# Reading the interface between a minibinder and a DUF7718 protein

A phenylalanine offered its ring to the binder from a strand near the start of the target, a DUF7718 domain-containing protein from Chloroflexota. The binder was a 72-residue miniprotein. All the structures and binding outcomes that follow were predicted by computer, and none was measured.

Target sequence: MTEREFLIYLDPETRLCRYRHYHVSDGKEITEFRIQLEVLVKGEWYAVVRYDTAHGTPHRDILHPNGEQTKDWFEGYSVADVLTIGQSDIMENWPSYRDRFIKEMKK

Starting binder: PEIREYNEKELRKLLKEEVPVMSDELVIKLMKIAEELISPEPEVIAEILNHDTGILYIVYVQNGKKMVLIIN

A model of the two together, with the target as the first chain:
Amino acid sequence: MTEREFLIYLDPETRLCRYRHYHVSDGKEITEFRIQLEVLVKGEWYAVVRYDTAHGTPHRDILHPNGEQTKDWFEGYSVADVLTIGQSDIMENWPSYRDRFIKEMKK
Amino acid sequence: PEIREYNEKELRKLLKEEVPVMSDELVIKLMKIAEELISPEPEVIAEILNHDTGILYIVYVQNGKKMVLIIN
């Protein structure tokens, strides 16, 4: 059984956006994970989008500054497939996720 | 704690050994970020924690050099 955590600063010159990754593996496959985009606003880190395996079924949470969230469930997808999907989504779209969250905070 | 300069091959090997689940796309993006940084200040680009060994790797770029700080 292996347990790994890492983070990557997506904008390393300013360090306002980071990808956080946590997973557990049984040696053959990933059994659980949590990955998320985090943004630093006024000294506090906020999760903006998260993919994880909590509650038994992989899902994505879209997180908002007002505390609301939208869940999208990946019924019938493997844990490994959703991890891959989530990593790709965050790496491709983090500037848009960041801009949406910051815009919503200004309201 | 020890600090050492890593070239691209050494850094890719570290990532493959410690976080083999990191996609090729993410590795490519991380390497591109590392190559673009030229600041004299240390710019942390990744932190890797192996929960099994307790070893923390802090990957940063300073003066265009890829550095790894290893904390046991």
């Amino acid at each position: 059984m292996t347990e790994r955590e890492f983070l990557i600063y997506l904008d390393p010159e300013t360090r306002l956006c980071r990808y956080r990754h946590y997973h557990v593996s049984d040696g053959k496959e990933i059994t659980e994970f949590r990955i998320q985009l985090e943004v630093l606003v006024k000294g506090e880190w906020y999760a903006v989008v998260r993919y994880d395996t909590a509650h038994g079924t992989p899902h994505r949470d879209i997180l908002h500054p007002n505390g609301e969230q939208t869940k999208d469930w990946f019924e019938g997808y493997s844990v490994a497939d959703v991890l891959t999907i989530g990593q790709s989504d965050i790496m491709e779209n983090w500037p848009s996720y960041r801009d949406r969250f910051i815009k919503e905070m200004k309201k | 704690p020890e600090i050492r300069e890593y070239n691209e091959k050494e850094l890719r090997k570290l990532l493959k050994e410690e976080v083999p689940v990191m996609s090729d796309e993410l590795v490519i993006k991380l390497m591109k970020i590392a190559e673009e940084l030229i600041s004299p200040e240390p710019e942390v680009i990744a932190e890797i924690l192996n929960h099994d060994t307790g070893i923390l790797y802090i990957v940063y770029v300073q003066n265009g050099k890829k550095m790894v700080l290893i904390i046991n």

That phenylalanine was the target's Phe6. In the starting model, the binder's second strand paired with the target's backbone from Glu3 to Tyr9, while its second helix reached from Phe6 and Met91 to the target loop bearing Pro12 and Glu13. Each step made substitutions in the best design so far, the parent, and was compared with it.

## 1. Pro20Asp

Pro20Asp was predicted to bind more tightly than the parent. The proline, in a binder loop, had made no steady contact, whereas aspartate hydrogen-bonded to the target's Thr2 and His23. A carboxylate can accept hydrogen bonds that a proline ring cannot, which plausibly explained the gain. The binder's Glu47 also picked up a hydrogen bond to the target's Tyr9. Asp20 was carried forward.

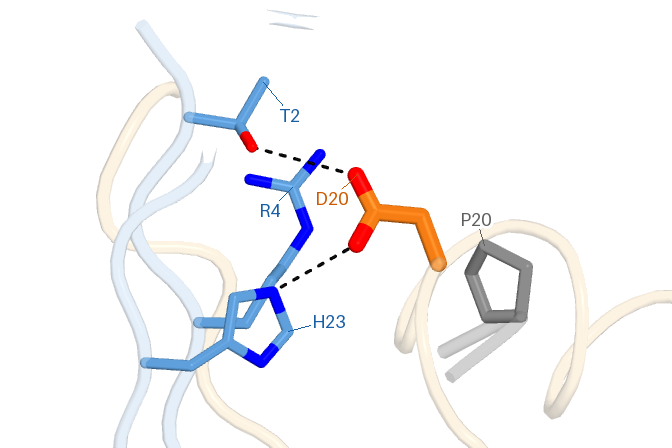
Pro20Asp with the target's Thr2, Arg4 and His23, showing the old side chain in gray, the new one in orange and target residues in blue. In every panel, a dashed line is a polar contact in that particular model; the text goes by what most predictions agree on, which may be fewer bonds.

## 2. Glu18Asp + Leu37Gly

The Glu18Asp + Leu37Gly form of the binder gripped the target far less tightly in the model. Position 18, in the first helix, kept its backbone hydrogen bond to the target's Arg4. In the second helix, however, glycine lost the leucine's packing against the target's Pro12 and Glu13. Glycine also tends to destabilize helices, making it the likelier culprit, though the substitutions were not separated. The parent stayed.

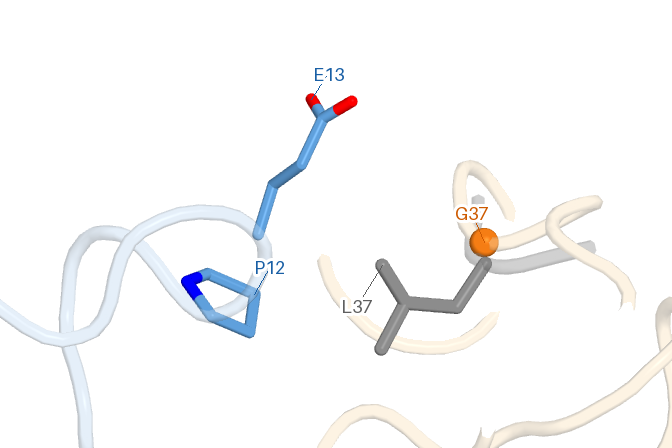
Leu37Gly beside the target's Pro12 and Glu13.

## 3. Glu18Asn + Lys29Glu

The predicted affinity of Glu18Asn + Lys29Glu came out behind the parent's. Asn18 lost the backbone hydrogen bond to the target's Arg4, and Glu29, in the second helix, only grazed the target's Met91, against which lysine had rested. Lysine's longer hydrocarbon stem probably suited methionine better, but either loss could have mattered. Neither substitution was kept.

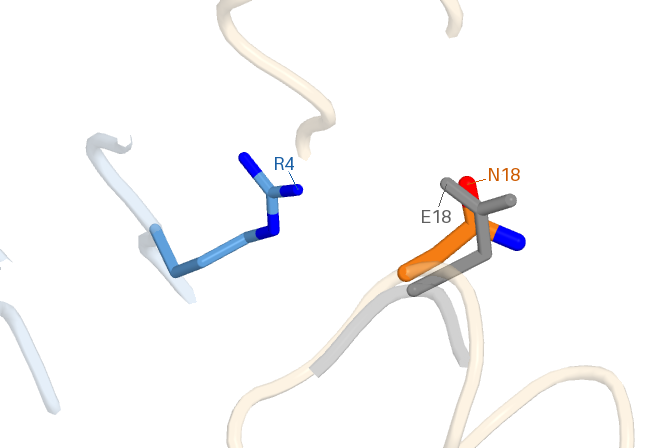
Glu18Asn near the target's Arg4.

## 4. Ile45Leu + His51Leu

With Ile45Leu + His51Leu, the modelled complex seemed much more loosely bound. Leu45 preserved the strand pairing with the target's Tyr9 and the packing on Pro12. Leu51, in the loop after that binder strand, still paired with the target's Glu3, but exchanged the histidine's contacts with Arg4 and Glu5 for packing on Tyr22. Leucine favors strands less than isoleucine does, which may have hurt at position 45, although the contacts hardly explained so large a drop. The pair was discarded.

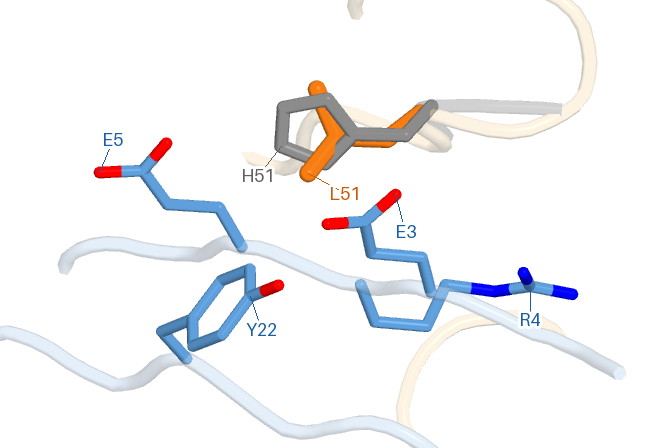
His51Leu among the target's Glu3, Arg4, Glu5 and Tyr22.

## 5. Pro42Tyr

The target was expected to associate less readily with the Pro42Tyr variant than with the parent. Both residues, in the loop before the binder's second strand, merely brushed the target's Arg15, so direct contacts offered no explanation. Perhaps proline helped to shape the loop. It was retained.

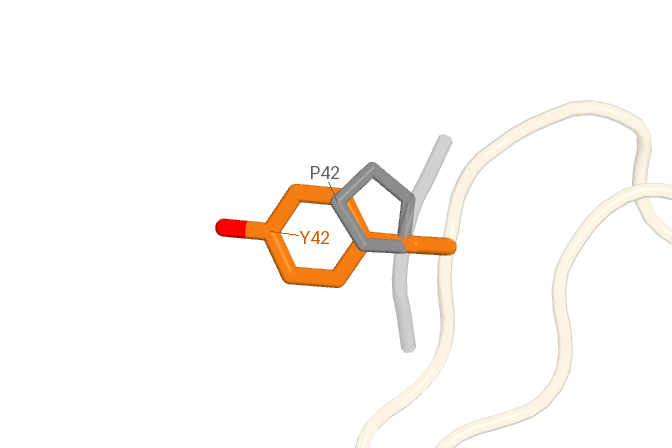
Pro42Tyr, with no target residue close enough to be drawn.

## 6. Leu26Ala + Leu37Gln

Leu26Ala + Leu37Gln was flagged as probably far looser than the parent. Leu26, in the second helix, had bridged the target's Phe6 and Met91, while alanine reached only Met91. Gln37 kept contact with the target's Pro12 but lost Glu13. Thinner packing at both ends of the helix presumably outweighed new polar contacts to the target's Gln87 and Arg15. Both leucines stayed.

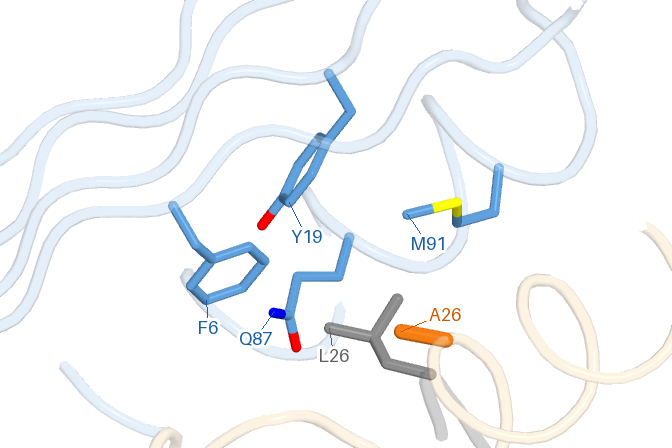
Leu26Ala with the target's Phe6, Tyr19, Gln87 and Met91.

## 7. Ile45Thr + Asn50Gln

The Ile45Thr + Asn50Gln form was predicted to grip far less tightly, and could not be placed reliably on the target. In the parent, Ile45 had paired with the target's Tyr9 and leaned on Pro12, while Asn50 lay against Arg4. Threonine offers less nonpolar surface and glutamine holds its amide farther out, so either might have disturbed the paired strand. The parent was unchanged.

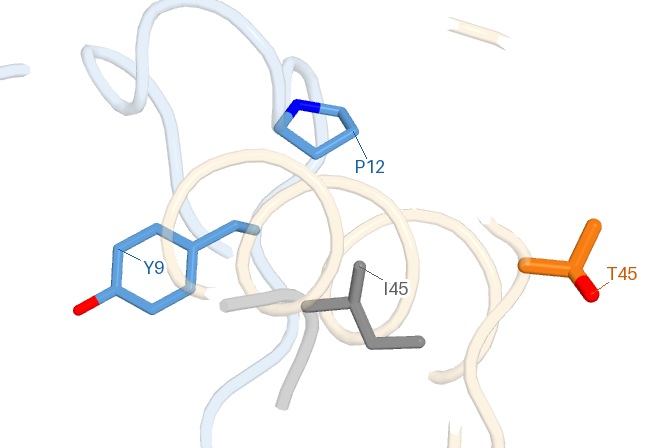
Ile45Thr laid onto the parent's pose, beside the target's Tyr9 and Pro12.

## 8. Leu26Asn + Ala46Glu

The computed affinity of Leu26Asn + Ala46Glu came out far behind, with no trustworthy binding arrangement. Asparagine put a polar amide where leucine had met the target's Phe6 and Met91. Ala46, in the paired strand, had only skimmed the target's Leu7, Ile8 and Tyr9, and a larger, charged residue may have fitted poorly there. Both variants that removed Leu26 fared badly, though each carried another substitution. This one was also dropped.

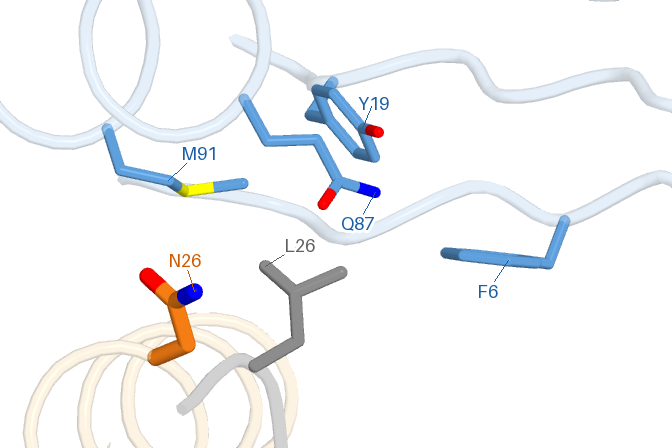
Leu26Asn laid onto the parent's pose, among the target's Phe6, Tyr19, Gln87 and Met91.

## 9. Glu18Met + Glu47Asp

With Glu18Met + Glu47Asp, the predicted complex seemed much looser. Met18 lost the backbone hydrogen bond to the target's Arg4. Asp47 still paired with the target's Leu7, but gave up both the packing and the hydrogen bond that glutamate had made with Tyr9. A side chain one carbon shorter apparently could not reach, although position 18 may have shared the blame. Both glutamates were kept.

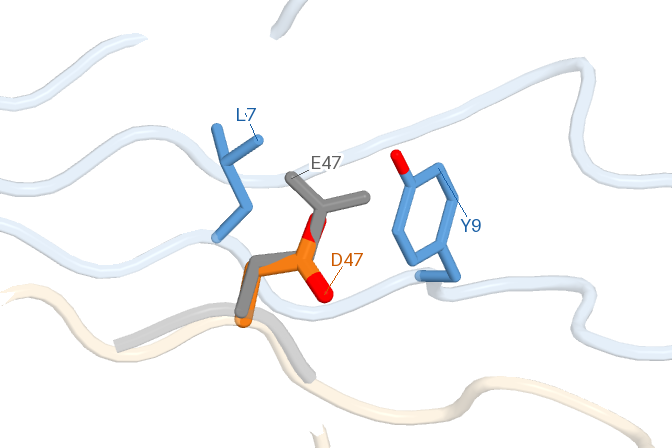
Glu47Asp beside the target's Leu7 and Tyr9.

## 10. Val19Ile

The target was predicted to associate more readily with the Val19Ile variant. Both residues packed against the target's Phe6 from the loop between the binder's helices. The extra carbon probably covered the ring more fully, even as the binder's Met22 left Phe6 and its Val21 left the target's Ile30. Ile19 joined the parent.

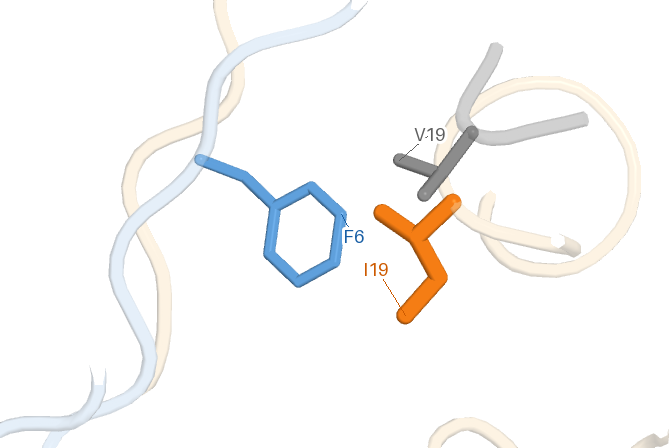
Val19Ile against the target's Phe6.

## 11. Ile33Phe

Ile33Phe was flagged as probably indistinguishable from the parent. Isoleucine, in the second helix, had touched the target's Pro12, and phenylalanine reached Leu10 as well. Meanwhile the binder's Leu26 lost contact with the target's Gln87. There seemed to be room for a ring but no net reward, and Ile33 remained.

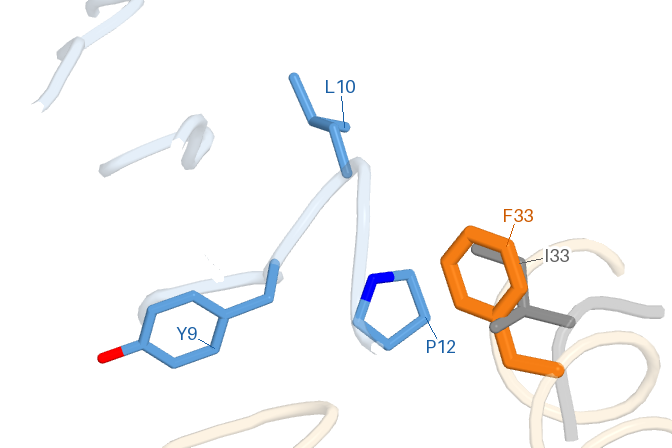
Ile33Phe with the target's Tyr9, Leu10 and Pro12.

## 12. Leu37Arg + Glu43Leu

The Leu37Arg + Glu43Leu form gripped the target more tightly in the prediction. Arg37 maintained the packing on the target's Pro12 and Glu13 and added a salt bridge to Glu13. At the start of the binder's second strand, Leu43 replaced an acid that had sat against that same glutamate, and packed on Pro12 too. Both changes suited an acidic, partly nonpolar loop, so neither could take sole credit. Both were carried forward.

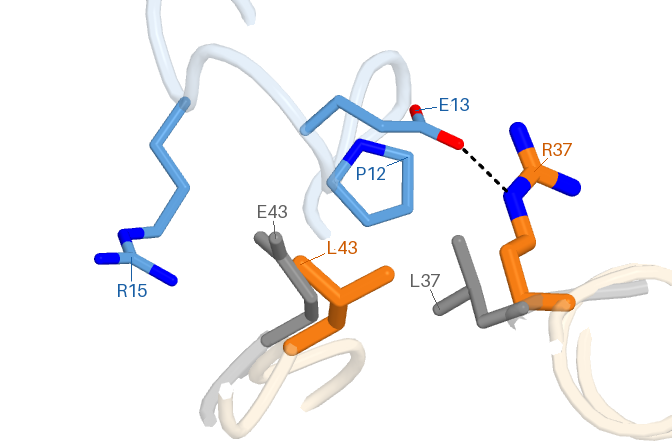
Leu37Arg + Glu43Leu with the target's Pro12, Glu13 and Arg15.

## 13. Lys13Glu + Val44Ile

The predicted affinity of Lys13Glu + Val44Ile came out even with the parent's. The binder's position 13, in the first helix, made no lasting contact either way. In the paired strand, Ile44 kept valine's packing on the target's Tyr9 and extended it to Arg15. At the far end, the binder's His51 and Asp52 lost some hold on the target's first residues, perhaps cancelling that gain. The parent stood.

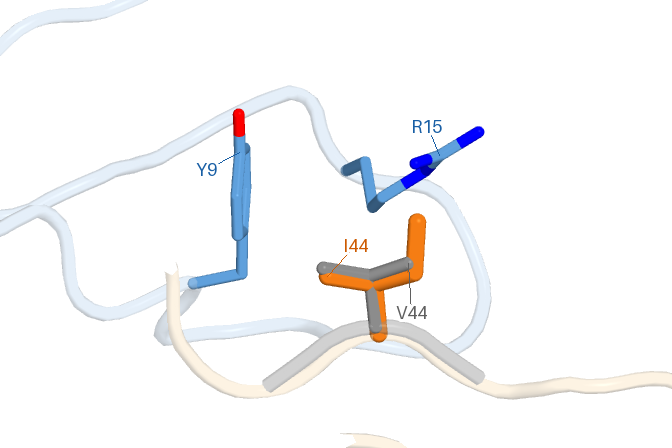
Val44Ile, from the variant with Lys13Glu, beside the target's Tyr9 and Arg15.

## 14. Asp24Ile + Val44Ile

With Asp24Ile + Val44Ile, the modelled complex seemed more tightly bound. Ile44 again reached the target's Tyr9 and Arg15, while position 24, in the second helix, had no steady target contact before or after. Its surroundings rearranged, however. The binder's Glu17 gained a backbone hydrogen bond to the target's Arg4, and Glu18 a salt bridge to it. Asp20 lost contacts with the target's Arg4 and His23 and bonded to Gln87, and Leu26 left Phe6.

Since Ile44 had brought no net gain alongside Glu13 in the binder, Ile24 may have helped indirectly, but neither was tried alone. Both entered the parent.

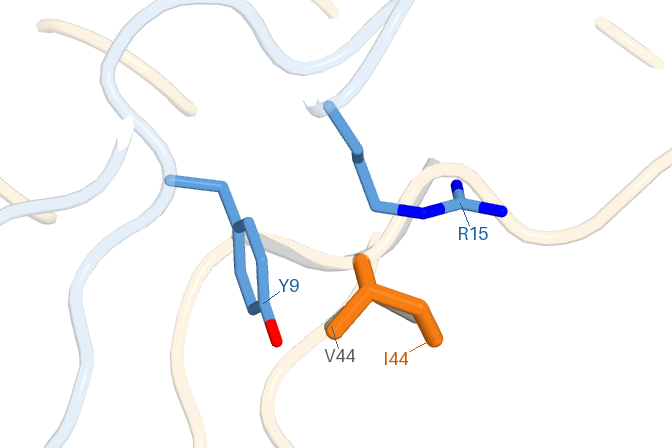
Val44Ile, from the variant with Asp24Ile, beside the target's Tyr9 and Arg15.

## 15. Pro42Ser

The target was expected to associate with the Pro42Ser variant as readily as with the parent. Proline had no steady contact here, and serine gained a backbone hydrogen bond to the target's Arg15. That bond may have been too exposed to matter, or offset by a more flexible loop. Pro42 stayed.

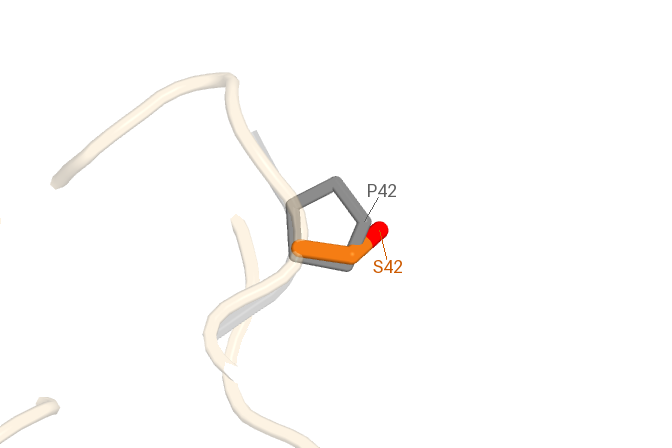
Pro42Ser, with no target residue near enough to be shown.

## 16. His51Gly

His51Gly was flagged as probably no different from the parent. Glycine lost the packing on the target's Glu3 and Arg4 and the hydrogen bond to Glu5, but retained the backbone pairing with Glu3. The backbone therefore seemed to do the work here, which turned suspicion for step 4 toward Ile45Leu, without clearing Leu51. Histidine was retained.

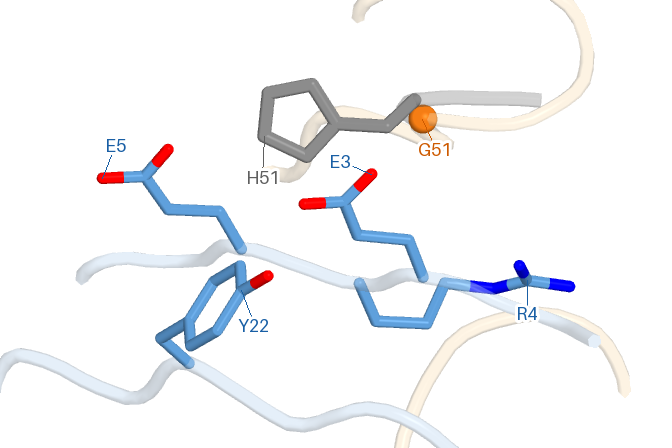
His51Gly among the target's Glu3, Arg4, Glu5 and Tyr22.

## 17. Glu47Phe

The Glu47Phe form was predicted to grip far less tightly, and no dependable complex emerged. Glutamate had paired with the target's Leu7, lain across Leu7 and Tyr9, and hydrogen-bonded to Tyr9. Phenylalanine could not supply that side-chain bond and may have crowded the strands. Taken with the aspartate variant, this single substitution suggested that both reach and a polar tip mattered. Glu47 stayed.

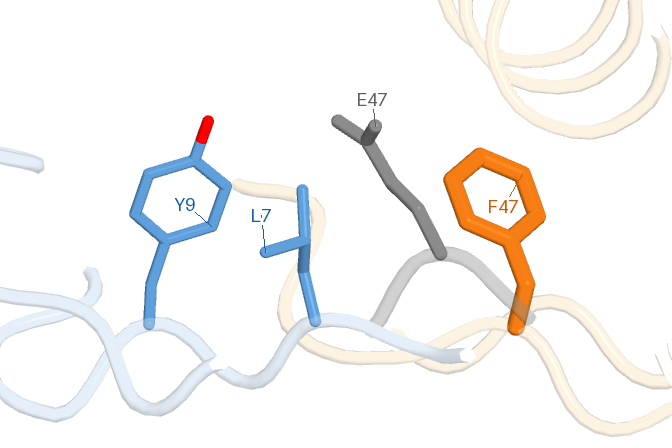
Glu47Phe beside the target's Leu7 and Tyr9.

## 18. Arg37Leu + His51Phe

The computed affinity of Arg37Leu + His51Phe came out level with the parent's. Leu37 still packed on the target's Glu13, without the salt bridge. Phe51 kept the backbone pairing with the target's Glu3 and traded the hydrogen bond to Glu5 for packing on Glu5 and Tyr22. Either the salt bridge was dispensable with Leu43 present, or the ring made up for it. Neither substitution was adopted.

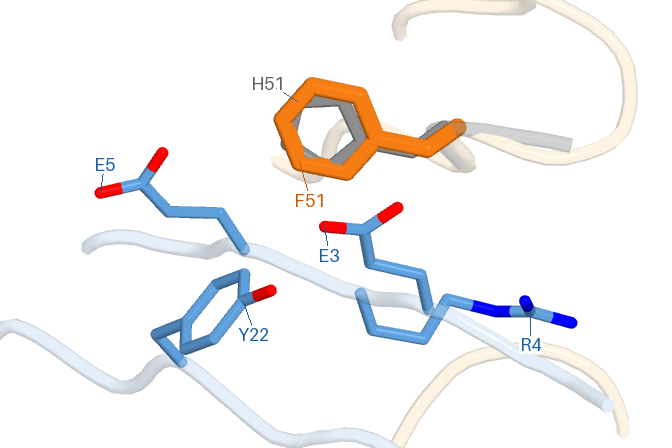
His51Phe among the target's Glu3, Arg4, Glu5 and Tyr22.

## What the target wanted

The best design came from step 14 and carried Val19Ile + Pro20Asp + Asp24Ile + Leu37Arg + Glu43Leu + Val44Ile. It was predicted to bind far better than the starting design, with a confidently modelled interface.

Final binder: PEIREYNEKELRKLLKEEIDVMSIELVIKLMKIAEERISPEPLIIAEILNHDTGILYIVYVQNGKKMVLIIN

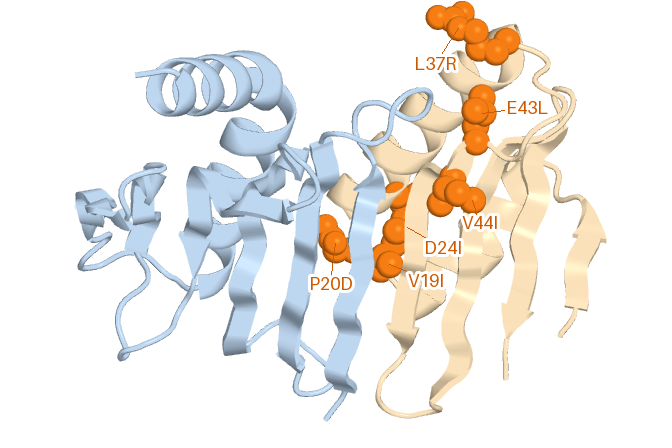
The final complex, with the target in pale blue, the binder in pale orange and side chains that differed from the start as orange spheres.

The predictions favored a binder strand paired with the target's Glu3, Glu5, Leu7 and Tyr9 through binder positions 51, 49, 47 and 45. The clearest side-chain preference was glutamate at 47, reaching the target's Tyr9. Isoleucine appeared to suit 44 and 45, whereas 51 tolerated glycine or a ring.

They also favored nonpolar cover: the binder's Ile19 and Ile48 on the target's Phe6, and its Met22 and Leu26 against Met91. Around the target's Arg4, the best design offered Glu18, Asn50 and Asp52, and its Asp20 supplied a hydrogen bond to Gln87. The target's Pro12 and Glu13 appeared to prefer arginine or leucine at binder position 37, with leucine rather than an acid at 43.

The predictions argued against phenylalanine at 47 and tyrosine at 42. On the weaker evidence of paired substitutions, they also discouraged replacing Glu18 or Ile45, shortening Glu47, small or polar residues at 26, glycine or glutamine at 37, and an acid at 29 or 46.